The target is a SnoaL-like domain-containing protein.

Target sequence: MSEFATPRAVFQRLIDGVTARRPDGLPQLYAEDAVVVHPFAHPASRLEGREALRAHFARLETLPVEMKARNVVVHQTADPEVIVAEFEYAGRNTETGRDFVVPNVFVMRVRGGRIVESRDYAHHQAFEEAMA

Starting nanobody, numbered sequentially along the chain: QLQLVETGGGLVKPGGSLRLSCVVSGFAIEYFNMAWVRQAPGKELEWVSTIKQFSGETYYEDSVRGRFTISTDNAKNTLYLQMSSLKPEDTAVYYCARVKKYKDSDEPIYNPWGQGTQVTVSS

Predicted starting complex, target first:
């Protein structure tokens, strides 16, 4: 990842990689000691470090879904390192045929072209219904 | 390969307690609704309890409500059923399962499920 990549560019590569179902490059979007939290999860979850993120993305790749990101709006904050990204994953559960839309808001800090921290506010109830 | 392995069954007297465990490999239970179902001799499969992972909500069949508690340990990828105040009518093979609701279906389907663990409640 280029040290000059903007927060917006890094975020875009994240959602592209997730929806392409290609986890191998995703951990490298994060700093080695990055922290990602999911404040709306039950229980709330915290991923510390690139290796925890590697395991996380590997587990996500086992999910029976086809999806794309849509309605993406990225807000640059006054802090050049920090963005707020609004978006949705929209797709289909390939085991059950159910369609879904899962809204998300990520608040992330990108430094040196890598995510150093992120709060991932996913709509976990919508995700739960998608995986039902 | 997907594998669900139930353990913890056994012979117990009425009023006793057991804890069932279901160790899962091949998928991460933290992403799916999980359930316990049971089958008594000569009877159809009966739903016992469901846990919805993201909402934290738990649901129980009327005859077990207040006596059974479903829970998970996502770090161990394990589903549990704590059973207390056991009665002879609780005698069955108990299975853990993933809950699926297919498109255009009114009914949940319990698939995949394990080989089961026998619970026998008798004097």
């Amino acid at each position: 990842m280029s040290e000059f990549a903007t927060p917006r560019a890094v975020f875009q590569r994240l959602i592209d990689g997730v929806t392409a179902r290609r986890p191998d490059g995703l951990p490298q979007l994060y700093a080695e000691d990055a922290v990602v939290v999911h404040p709306f999860a039950h229980p709330a979850s915290r991923l510390e470090g690139r290796e925890a993120l590697r395991a996380h993305f590997a587990r996500l790749e086992t999910l029976p879904v086809e999806m794309k990101a849509r309605n993406v709006v990225v807000h640059q904050t006054a802090d050049p390192e920090v963005i707020v990204a609004e978006f949705e994953y929209a797709g289909r559960n390939t085991e059950t045929g159910r369609d879904f839309v899962v809204p998300n808001v990520f608040v992330m800090r990108v430094r040196g072209g890598r995510i150093v921290e992120s709060r991932d506010y996913a709509h976990h109830q919508a995700f739960e219904e998608a995986m039902a | 390969q997907l594998q669900l392995v139930e353990t913890g069954g056994g012979l117990v007297k009425p009023g006793g307690s057991l804890r069932l465990s279901c160790v899962v490999s091949g998928f991460a239970i933290e992403y799916f609704n999980m359930a316990w179902v049971r089958q008594a001799p000569g009877k159809e499969l009966e739903w016992v309890s469901t846990i919805k992972q993201f909402s934290g909500e738990t649901y129980y069949e009327d005859s077990v409500r207040g006596r059974f508690t479903i829970s998970t340990d996502n770090a161990k990828n394990t589903l549990y059923l704590q059973m207390s105040s056991l009665k002879p009518e609780d005698t069955a093979v108990y299975y853990c399962a993933r809950v699926k609701k297919y498109k255009d279906s009114d009914e949940p389907i319990y698939n995949p499920w394990g080989q089961g663990t026998q619970v026998t409640v008798s004097s």

Every structure and binding outcome here comes from prediction, not measurement.

What happens when the binder's Phe54 goes to Leu in CDR2 and Lys101 to Arg in CDR3?

Result: The modelled interface improves. Leu54 keeps phenylalanine's packing against target Phe127 and Glu128 and trades His124 for Met131, although binder positions 54 and 55 lose backbone hydrogen bonds to Glu128. Lys101 sat near the target's like-charged Arg98 and made a backbone hydrogen bond with Ala132; Arg101 only grazes both. Neither mutation can take sole credit, and both enter the running best.

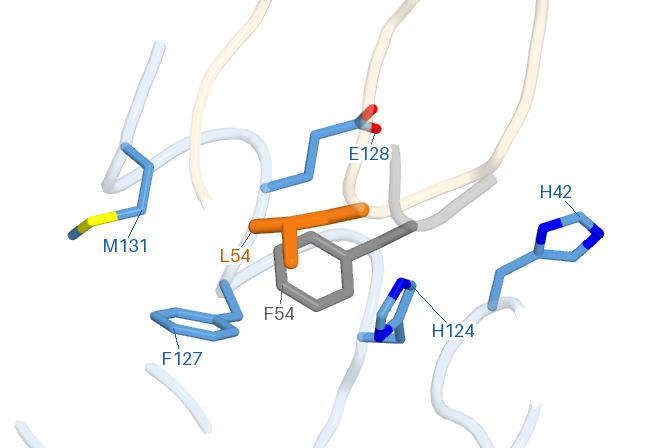
Phe54 to Leu, with the old side chain gray, the new one orange, and target residues including Phe127, Glu128 and Met131 blue. In every panel, a dashed line is a polar contact in that particular model; the discussion ignores those that don't recur across predictions.

How does the binder take Lys100 to Leu in CDR3?

Result: Computed binding goes up. Lysine only brushed target Glu95 and Thr96, whereas leucine packs against both, suggesting that a snug fit matters more here than an opposite charge. The binder's Arg101 also gains a salt bridge with target Glu129 and a backbone hydrogen bond to target Arg98, despite nearing its positive charge. Leu100 is kept.

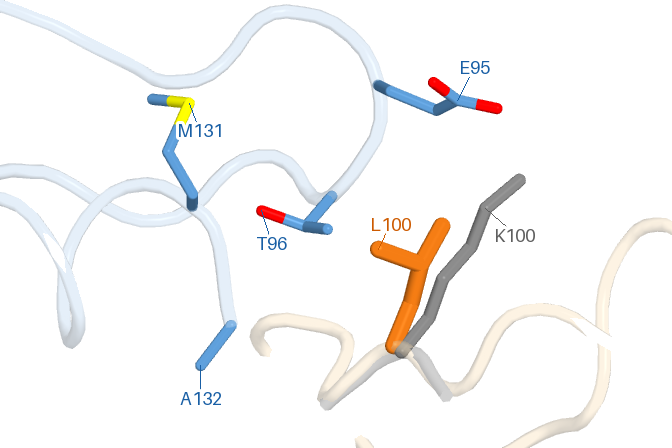
Lys100 to Leu beside target Glu95, Thr96, Met131 and Ala132.

What about Arg101 to Asp with Tyr102 to Arg, in the same loop?

Result: This mutant is predicted to bind far worse. Arg101 had paired with target Glu129, and Tyr102 had rested on Glu95 and Thr96. Aspartate might repel Glu129, but the mutant cannot be placed reliably and the two effects cannot be separated. Both mutations are dropped.

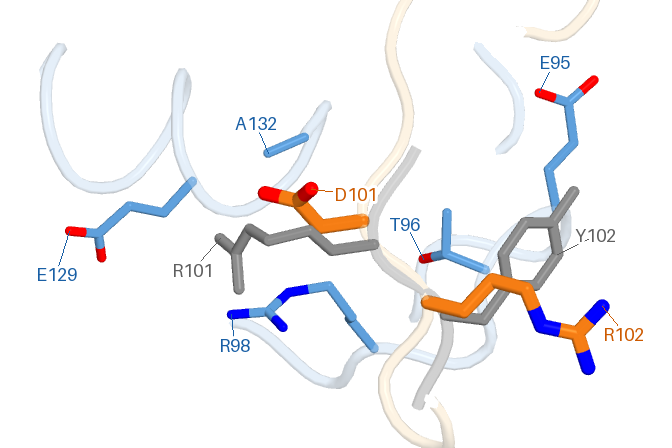
Arg101 to Asp and Tyr102 to Arg, with target Glu95, Thr96, Arg98 and Glu129.

What if the binder's Leu54 returns to Phe while Tyr102 goes to Leu?

Result: The modelled interface deteriorates. Phe54 lacks leucine's contact with target Met131, and Leu102 holds Thr96 but not Glu95. The binder's Arg101 loses its hydrogen bond and salt bridge, and added CDR1 packing apparently does not compensate. Either mutation could be responsible, and the running best stands.

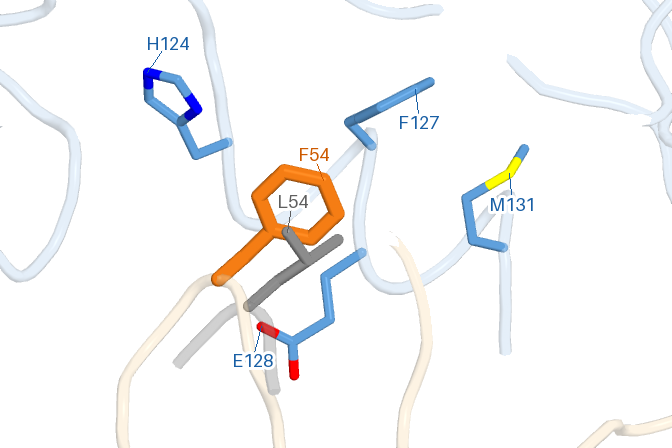
Leu54 to Phe among target His124, Phe127, Glu128 and Met131.

What does Tyr31 to Phe do in CDR1?

Result: Computed binding stays about level. Both rings lie against target Arg59, Leu60, Leu63 and Phe127, so tyrosine's hydroxyl appears dispensable on this largely hydrophobic patch. The binder's Arg101 loses its salt bridge at no evident cost. Tyr31 stays.

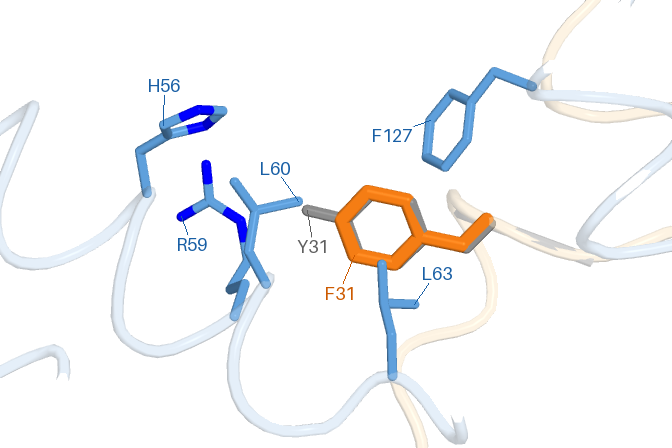
Tyr31 to Phe with target Arg59, Leu60, Leu63 and Phe127.

How does the binder fare with Tyr102 to Ser?

Result: The mutation is predicted to diminish binding. Tyrosine covered target Glu95 and Thr96, while serine, probably too small to replace that packing, only skims target Arg98. The binder's Arg101 also loses its backbone hydrogen bond. Tyr102 is retained.

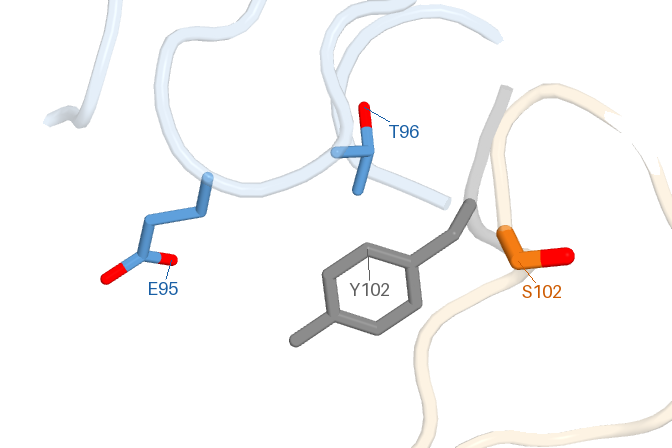
Tyr102 to Ser beside target Glu95 and Thr96.

What comes of pairing Tyr31 to Leu in CDR1 with Ser55 to Tyr in CDR2?

Result: Computed binding goes down sharply. The mutant gives up the ring on the target's hydrophobic patch and the serine that hydrogen-bonded to target Glu128. With no dependable model of the complex, it is unclear which matters more. Neither mutation is carried forward.

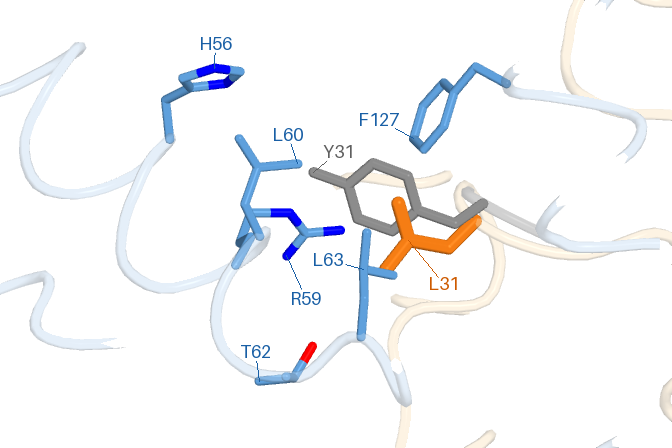
Tyr31 to Leu, laid onto the earlier design's pose, near target Arg59, Leu60, Leu63 and Phe127.

What follows from Leu100 to Asp in CDR3?

Result: This is predicted to be very harmful. No trustworthy bound arrangement emerges, but leucine had packed against target Glu95 and Thr96. Aspartate plausibly sacrifices that packing and puts a negative charge beside Glu95. Leu100 remains.

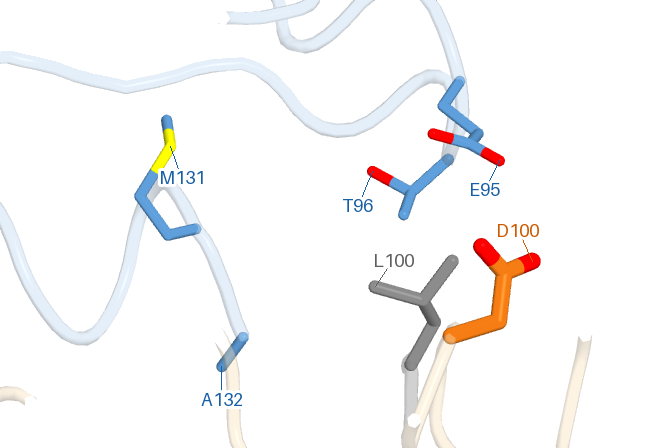
Leu100 to Asp, overlaid on the earlier design's pose, with target Glu95 and Thr96.

And Ser55 to Arg in CDR2?

Result: The mutation is predicted to boost binding. Serine offered a hydrogen bond to target Glu128; arginine lies along Gln125 and Glu128 and forms salt bridges with Glu128 and Glu129. A long, positive side chain seems well matched to this acidic stretch of helix. Elsewhere in the binder, Asn33 gains a hydrogen bond to target Glu128, Phe32 reaches target Leu63, and Arg101 gives up its bridge to Glu129. Arg55 joins the running best.

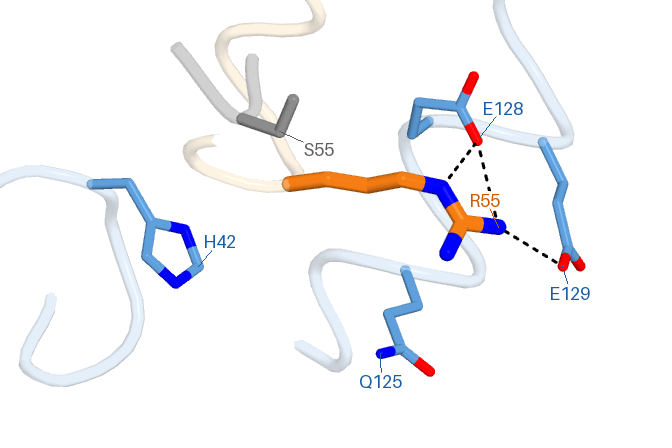
Ser55 to Arg with target His42, Gln125, Glu128 and Glu129.

What is the effect of Arg101 to Tyr in CDR3?

Result: The modelled interface deteriorates badly. Tyrosine packs against target Thr96 and Arg98, which arginine hardly reached. However, the binder's Tyr102 leaves Thr96, and its Lys103 loses both a backbone hydrogen bond with Thr96 and packing against target Gly97. The ring may win its contacts by displacing the rest of the loop. Arg101 stays.

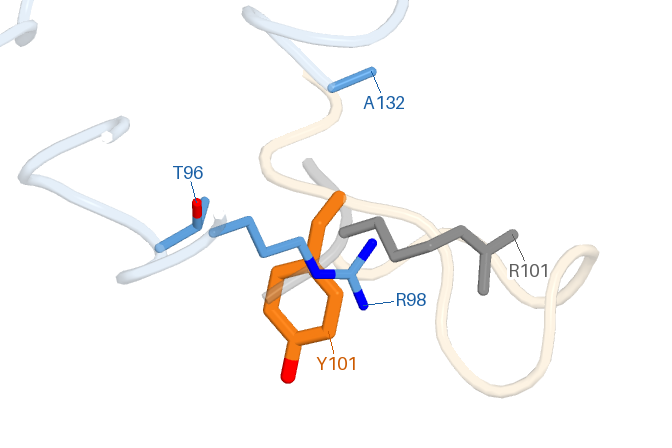
Arg101 to Tyr near target Thr96, Arg98 and Ala132.

How does Phe32 to Ser play out in CDR1?

Result: Computed binding goes down. Phenylalanine nestled against target Leu63, Pro64 and Met131, while serine makes no lasting contact. A small polar group probably leaves this nonpolar surface uncovered. The running best keeps Phe32.

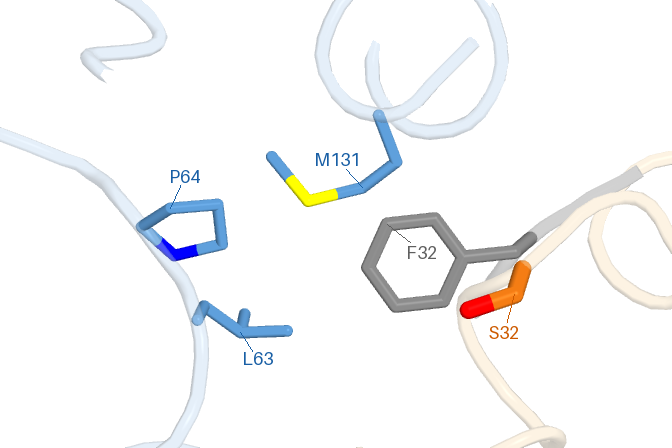
Phe32 to Ser with target Leu63, Pro64 and Met131.

What if Gln53 to Leu in CDR2 accompanies Arg101 to Tyr?

Result: The pair is predicted to bind much worse. Both original residues touched the target only lightly, Gln53 at target His42, and the mutant's placement is too uncertain to read contacts from. Tyr101 was already very damaging alone, so this says little about Leu53 beyond its failure to rescue. Both are discarded.

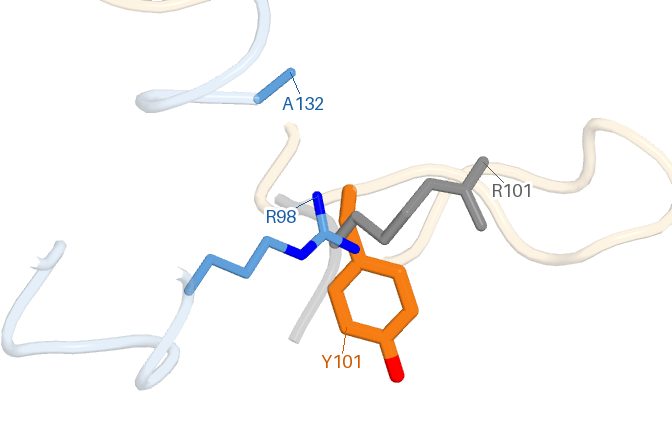
Arg101 to Tyr beside target Arg98 and Ala132.

What happens when the binder's Arg101 goes back to Lys?

Result: The swap is predicted to be harmless, with no clear gain. Lysine makes a backbone hydrogen bond to target Arg98, where arginine had only glancing contact. Either flexible, positive residue seems to serve, which hints that Leu54 drove the first mutant's gain, though the surrounding sequence has since changed. Arg101 remains.

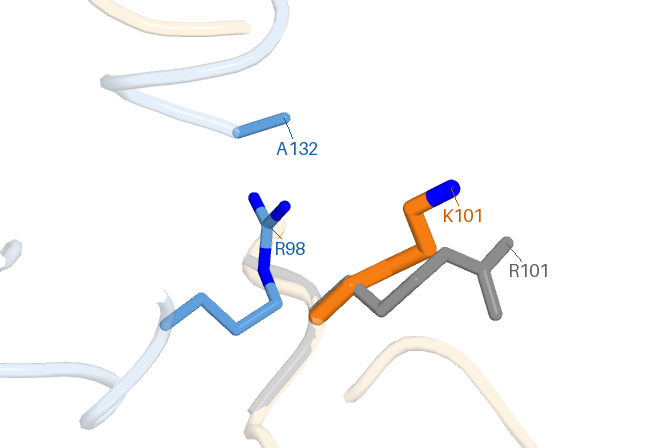
Arg101 to Lys beside target Arg98 and Ala132.

What does the binder's Tyr102 to Leu do on its own?

Result: Computed binding is essentially unchanged. Leucine rests on target Thr96 as tyrosine did, although the binder's Leu100 loses touch with target Glu95. A ring appears unnecessary here, which tentatively points to Phe54 as the problem in the earlier pairing with Leu102. The running best keeps Tyr102.

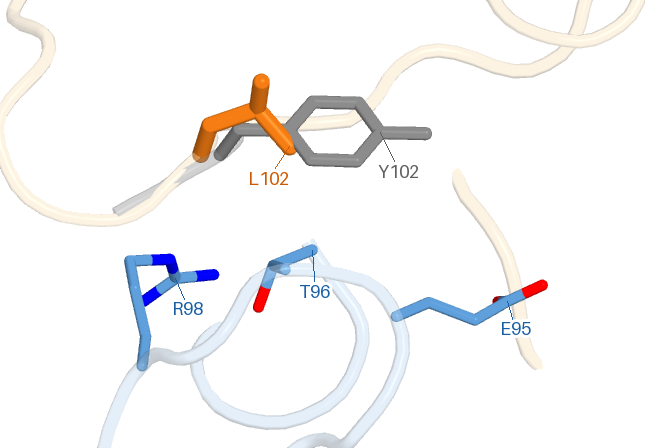
Tyr102 to Leu with target Glu95, Thr96 and Arg98.

And Tyr102 to Glu at the same position?

Result: This mutant is predicted to bind worse. Glutamate scarcely meets target Thr96 and Arg98, and the binder's Leu100 again loses target Glu95. Since that loss was tolerated with Leu102, the likelier causes are the missing Thr96 packing, as with serine, and perhaps repulsion from Glu95. The mutation is not kept.

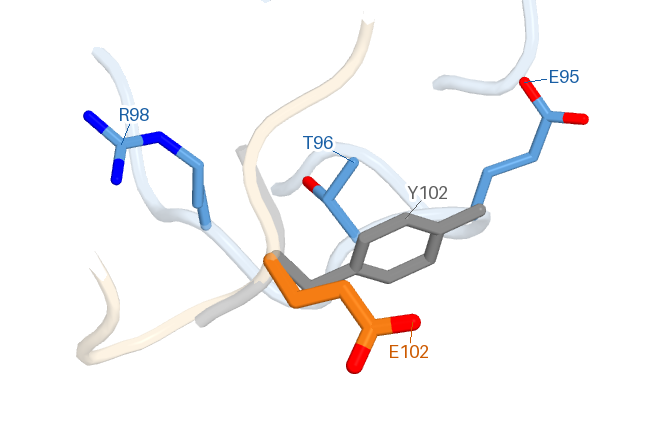
Tyr102 to Glu with target Glu95, Thr96 and Arg98.

The best design overall combines Phe54 to Leu, Ser55 to Arg, Lys100 to Leu and Lys101 to Arg. It is predicted to bind far better than the starting nanobody, and its interface is modelled with confidence.

Final sequence: QLQLVETGGGLVKPGGSLRLSCVVSGFAIEYFNMAWVRQAPGKELEWVSTIKQLRGETYYEDSVRGRFTISTDNAKNTLYLQMSSLKPEDTAVYYCARVLRYKDSDEPIYNPWGQGTQVTVSS

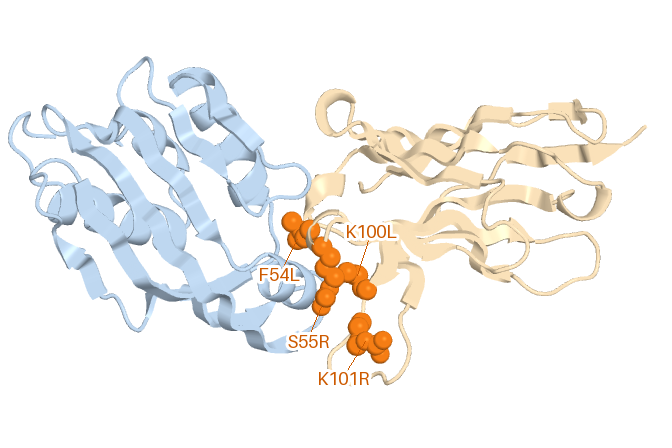
The whole final complex, with the target pale blue, the binder pale orange, and side chains that differ from the start as orange spheres.

Against this target, the predictions favor large nonpolar side chains over the patch formed by Leu60, Leu63, Pro64, Phe127 and Met131. In the binder, that means Tyr or Phe at 31, Phe at 32 and probably Leu at 54. They also favor Arg at binder position 55, which pairs with target Glu128 and Glu129 while the binder's Asn33 adds a hydrogen bond. Salt bridges from binder Glu30 to target Arg59 and from binder Arg98 to target Glu95 appear in the model, though no mutant tests them.

Along the target's loop from Glu95 to Thr96, the predictions favor packing from Leu at binder position 100 and Tyr or Leu at 102, with Arg or Lys between them and the backbone of Lys103 bonded to Thr96. They argue against serine at 32 or 102, acidic residues at 100 or 102, and tyrosine at 101, whose new contacts seem to come at its neighbors' expense.